# Reshaping a nanobody interface against DinB

The target is the bacterial damage-inducible protein DinB, and the starting design is a nanobody of 115 residues.

Target sequence: MEINDINEFLDYYKKVRKRTLRLIKNIPADKIEWSYHPDKFTFGDLIRHLANTERYMYCENVCFRPSLYSGHGTEFADGYDNIVAYLNEKHQESLEVLSKITPEDLQKKCMTPGGVALRVWKWLRLMAEHEIHHRGQMYTYLGLLGETVPSIYGLTEQEMHANSIKQQQEAQQ

Starting nanobody: QVQLQESGGGLVQPGGSLRLSCAASGSTFSLYTMGWYRQPPGKQREWVATISKDGKTNYADSVKGRFAISRDNAKNTVYLQMNDLKPEDTAVYYCNAWRGWSLSWGQGTQVTVSS

Residues are numbered sequentially along each chain, not by an antibody scheme. All structures and effects described here come from computation, not from experiment.

The nanobody sits across two stretches of DinB: a loop containing F64, R65 and P66, and a segment from K108 to A117, where two strands are joined by a turn through P113 and G114.

The binder's framework supplies much of the contact. Its W47 forms a backbone-to-backbone hydrogen bond with target F64 and lies against K109, C110, M111 and A117. Binder Y37, R45 and W105 gather around target P66, with Y37 also reaching M111. Binder Q44 hydrogen-bonds to target R65, and binder D61 meets target K108.

The complementarity-determining regions (CDRs) cover the strands and turn. T33 in CDR1 rests on target G115. In CDR2, T50 touches target M111, and N58 reaches K109 and A117. W98 and W101 in CDR3 lie around the turn.

Each variant is compared with the reference, the best design so far, which is initially the starting nanobody.

## T33->N

The modelled interface deteriorates with this CDR1 replacement. Threonine rests against target G115, whereas the asparagine variant has no reliable pose from which to read contacts. Glycine leaves its backbone exposed, and threonine's methyl group may cover that surface better than a polar amide does. T33 stays.

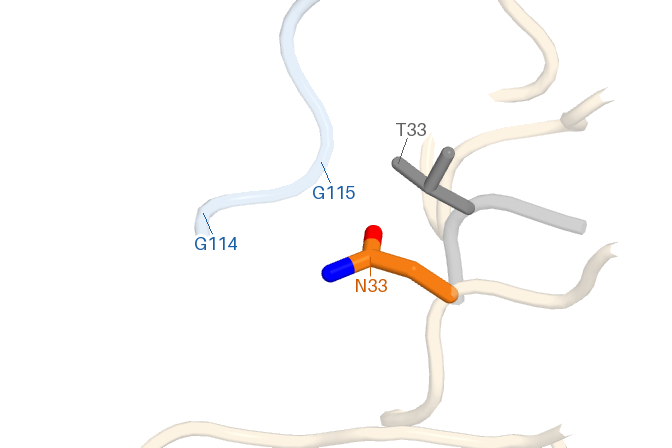
T33->N near target G114 and G115, with the old side chain in gray, the new one in orange and target residues in blue. These views use one predicted model apiece and draw its polar contacts as dashes; a bond that most other predictions lack is treated as absent in the text.

## G100->S

Serine at this CDR3 position gives a poorer predicted binder. G100 only grazes target P113 and G114, yet the variant cannot be placed with confidence. Glycine can adopt backbone angles that are difficult for other residues, so its role may be to shape the loop. The reference is unchanged.

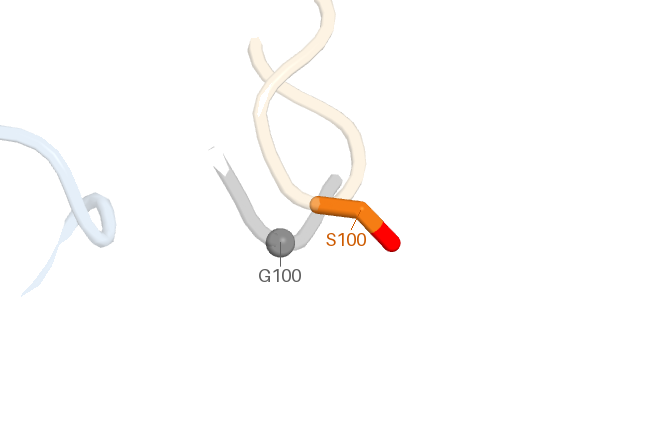
G100->S, with no target residue close enough to be drawn.

## S52->F

This CDR2 replacement is predicted to be damaging and is dropped. S52 has no consistent contact with DinB, and phenylalanine leaves the pose uncertain. The contacts do not explain the result, though a bulky ring might disturb neighboring binder residues.

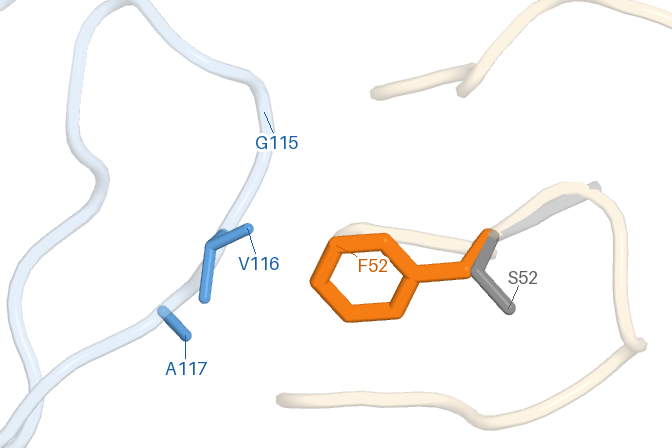
S52->F laid onto the earlier design's pose, with target G115, V116 and A117.

## W98->Y

With tyrosine at this CDR3 position, the modelled interface improves. Tryptophan lies against target M111, G114 and G115 and hydrogen-bonds to the G114 backbone. Tyrosine keeps M111 and G115, gives up G114 and its hydrogen bond, and picks up P113.

Aromatic rings often sit well against proline, and the smaller ring may fit the turn well enough to outweigh the lost bond. Y98 enters the reference.

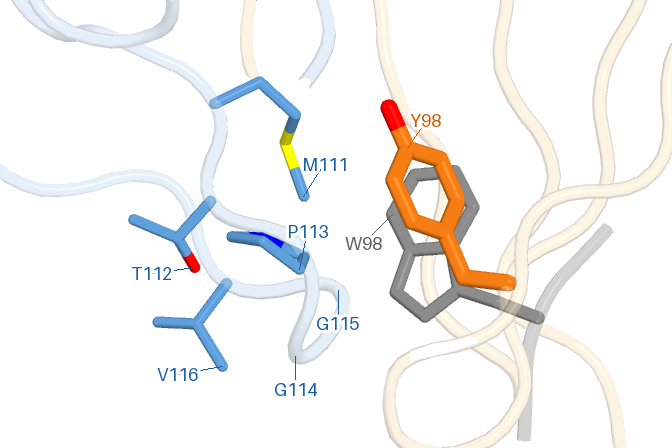
W98->Y beside the target segment from M111 to V116.

## T33->L + N58->E + W101->I

Together, these replacements are predicted to destabilize the complex. In the reference, binder T33 touches target G115, binder N58 hydrogen-bonds to target K109 and touches A117, and binder W101 covers target P113.

Glutamate could in principle pair with the lysine, but no dependable pose emerges to support that idea. The loss cannot be assigned to any one replacement, and none is kept.

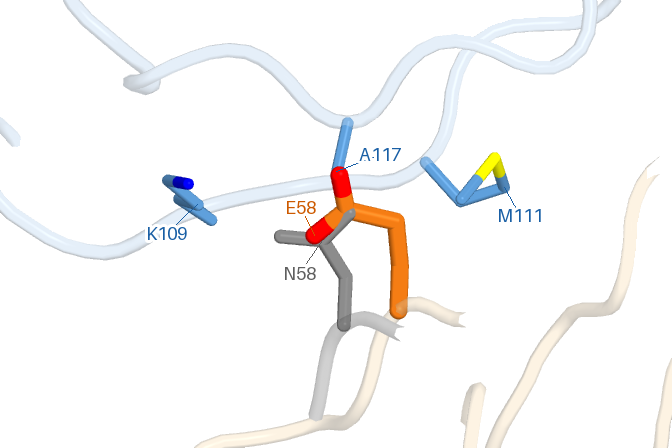
N58->E with target K109, M111 and A117.

## G100->A

The modelled interface deteriorates sharply with alanine. The glancing contact of glycine with target P113 and G114 gives way to an unresolved pose. That one methyl group costs so much suggests a need for glycine's flexibility or tiny size, although the contacts do not show why alanine fares worse than serine. G100 remains.

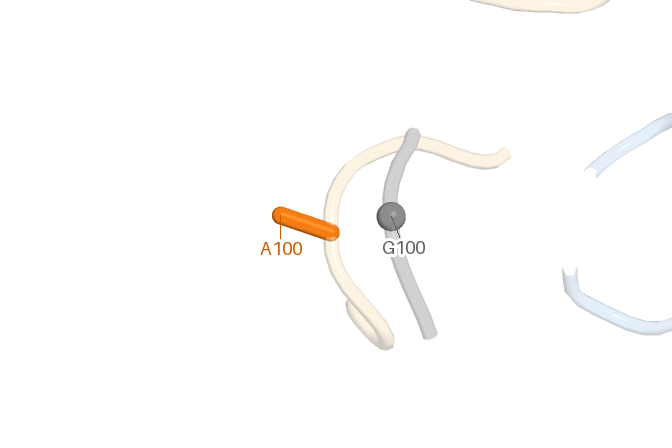
G100->A, with no target residue within drawing distance.

## Y98->T

This variant is a poorer predicted binder. Tyrosine presses against target M111, P113 and G115, while threonine only brushes P113, G114 and G115 and no longer reaches M111. The short side chain probably leaves bare a surface that the ring covers. The reference keeps Y98.

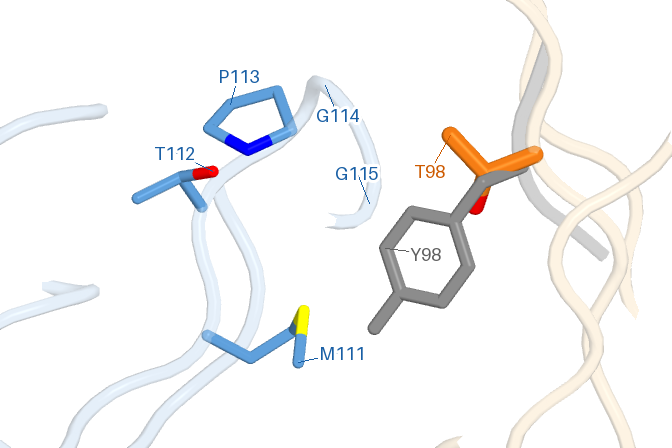
Y98->T beside the target segment from M111 to G115.

## T50->V

Valine at this CDR2 position is predicted to be advantageous. Both residues lie against target M111, so the contact partner does not change. Valine has nearly the shape of threonine, with a methyl in place of the hydroxyl, and a fully nonpolar side chain probably suits methionine better. V50 joins Y98 in the reference.

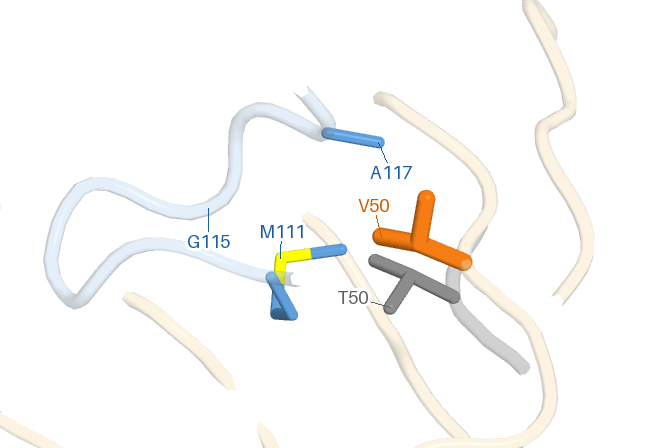
T50->V with target M111, G115 and A117.

## N58->Y

This CDR2 replacement is predicted to be severely damaging. Tyrosine preserves the contact with target A117 but loses asparagine's hydrogen bond to K109. Elsewhere, binder Y37 loses its contact with target M111. In these surroundings, the ring appears to sacrifice a polar interaction without gaining any packing. N58 stays.

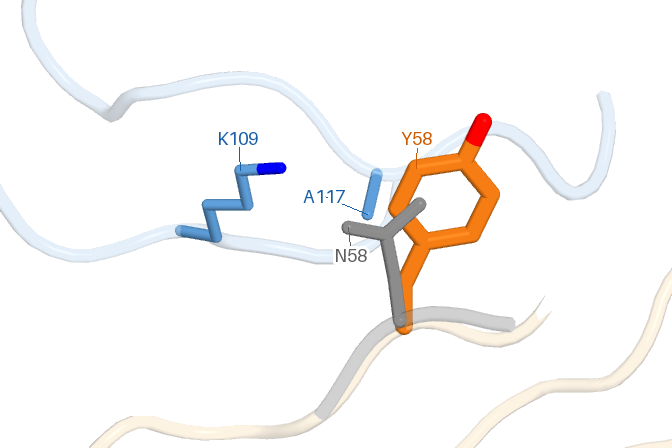
N58->Y with target K109 and A117.

## Y98->T in the presence of V50

The modelled interface deteriorates with threonine in this setting too. Of tyrosine's contacts with target M111, P113 and G115, only a faint touch on P113 survives, and binder Y37 also parts from M111. Valine at binder position 50 apparently cannot make up for the missing ring, so Y98 is retained.

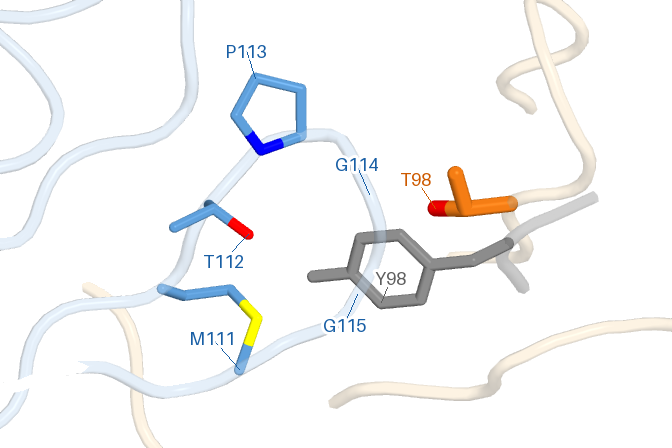
Y98->T with target M111, T112, P113, G114 and G115.

## T33->Q

Glutamine in CDR1 makes a much poorer predicted binder and is not kept. The reference holds threonine against target G115, while the variant has no trustworthy placement. Both amides tried here are unfavorable, which suggests that the site prefers a compact, branched side chain with some nonpolar surface.

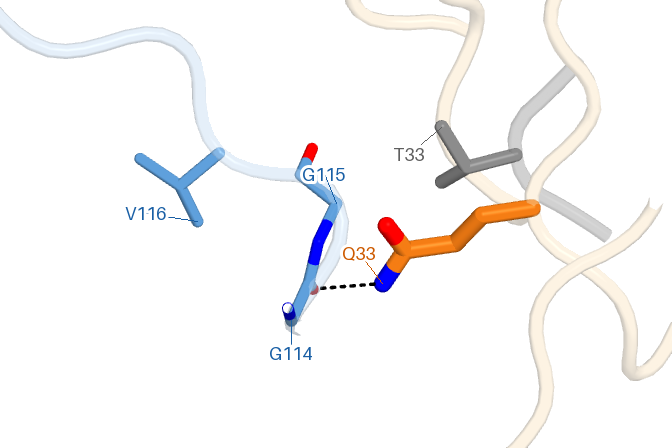
T33->Q with target G114, G115 and V116.

## G100->F

Phenylalanine is predicted to destabilize the complex greatly. A ring might seem able to build on glycine's light contact with target P113 and G114, but no convincing pose results. Small polar, small nonpolar and aromatic side chains all lose to glycine, pointing again to a constraint on the shape of CDR3. The reference stands.

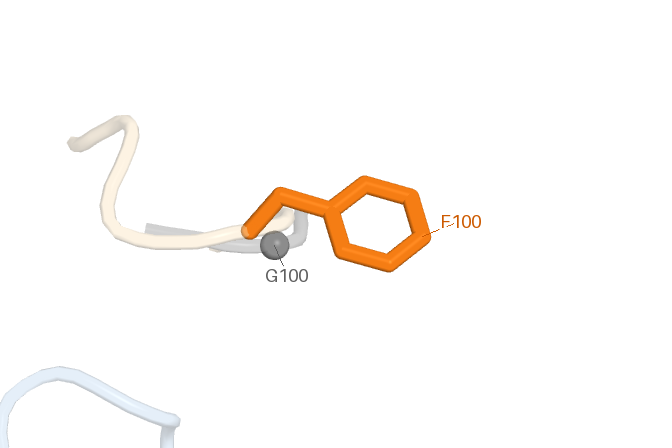
G100->F, with no target residue near enough to appear.

## N58->I + Y98->N + W101->M

This combination is predicted to be highly damaging and is discarded. Isoleucine cannot make the side-chain hydrogen bond of binder N58 to target K109. The other replacements remove both aromatic rings that meet target P113, one of which also covers M111 and G115. Any of these losses could matter, and the pose is too uncertain to describe new contacts.

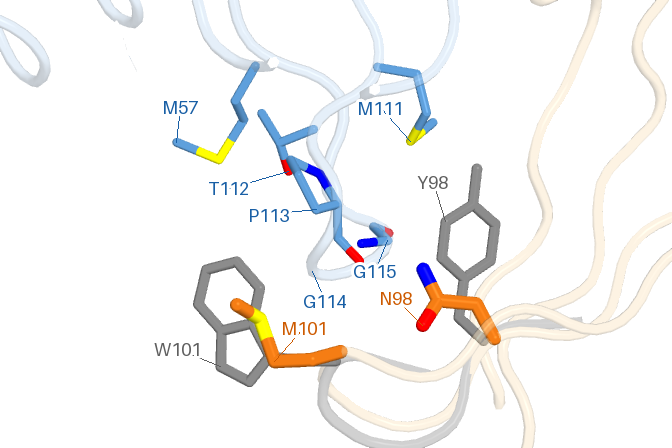
Y98->N and W101->M laid onto the earlier design's pose, with target M57 and M111 to G115.

## T33->I + N58->Y + Y98->M

The modelled interface improves with this combination. Binder I33 keeps the contact with target G115 and, like threonine, branches at its first side-chain carbon. Binder Y58 gives up the hydrogen bond to target K109 but now spreads over M111, V116 and A117. Binder M98 only skims target P113 and G115 and loses tyrosine's contact with M111.

Neighboring contacts shift too. Binder W47 gains packing against target F64 and a hydrogen bond to the K109 backbone, binder V50 reaches target G115, and binder Y37 loses target M111.

N58->Y alone is predicted to be severely damaging on this same reference, so its companions matter. Perhaps they let the nanobody settle closer to the strands, offsetting weaker contact at the turn. Their separate contributions are unknown, and all three replacements are carried forward.

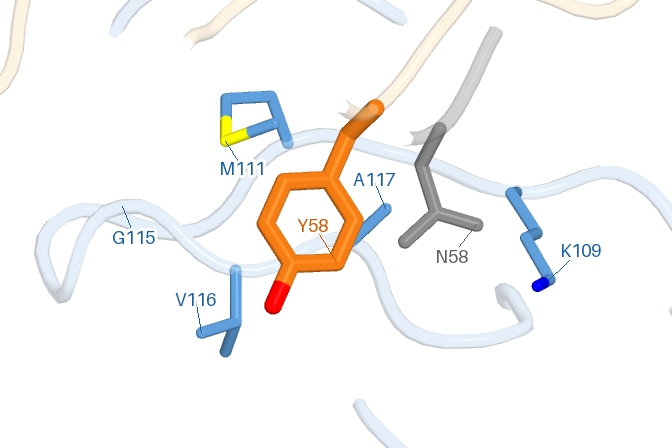
N58->Y with target K109, M111, G115, V116 and A117.

## L103->A

Shortening this CDR3 side chain is predicted to stabilize the complex. Leucine makes only marginal contact with target S67, and alanine has no persistent target contact. The contacts do not explain the gain, though less bulk may help the loop settle. A103 is kept.

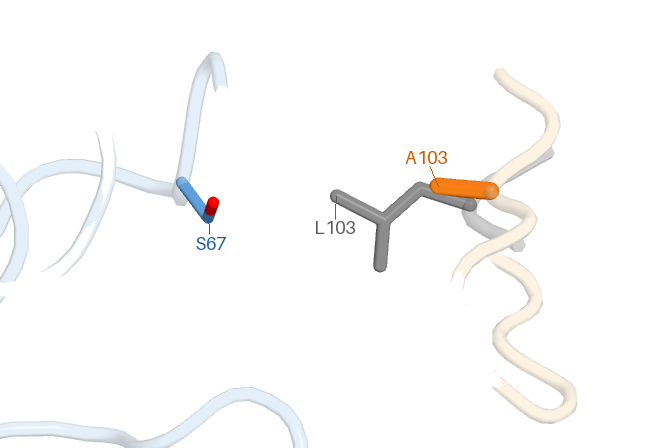
L103->A with target S67.

## The final design

The best design carries T33->I + T50->V + N58->Y + W98->M + L103->A. It is a far better predicted binder than the start, and its interface is modelled with confidence.

Final nanobody: QVQLQESGGGLVQPGGSLRLSCAASGSTFSLYIMGWYRQPPGKQREWVAVISKDGKTYYADSVKGRFAISRDNAKNTVYLQMNDLKPEDTAVYYCNAMRGWSASWGQGTQVTVSS

In this model, binder W101 lies against M57 in a target helix, having left P113. Binder D61 adds a hydrogen bond to the target K109 backbone.

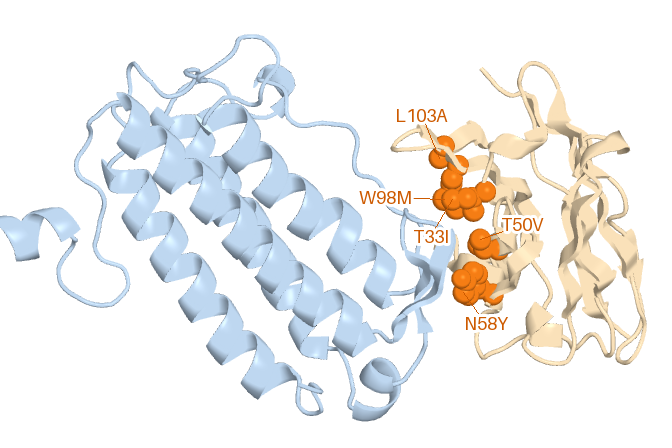
The final complex, with DinB in pale blue, the nanobody in pale orange and side chains that differ from the start as orange spheres.

## What DinB wants from a binder

The predictions favor a framework that grips both target stretches. Binder W47 spans F64 and the strands, aromatic Y37 and W105 meet target P66, and polar Q44 and D61 hydrogen-bond to target R65 and the K109 backbone. These binder positions are never varied, so their importance is inferred from contacts alone.

Over target M111 and G115 to A117, the models favor largely nonpolar coverage: valine at binder position 50, and isoleucine at 33 with tyrosine at 58 and methionine at 98 as a set. Outside that set, they prefer threonine at 33, hydrogen-bonding asparagine at 58 and tyrosine at 98. In CDR3 they also favor glycine at 100 and a small alanine at 103. W101 is worth keeping, although it is replaced only in combinations.

The predictions argue against amides at binder position 33, phenylalanine at 52, tyrosine introduced alone at 58, threonine at 98 and added side chains at 100.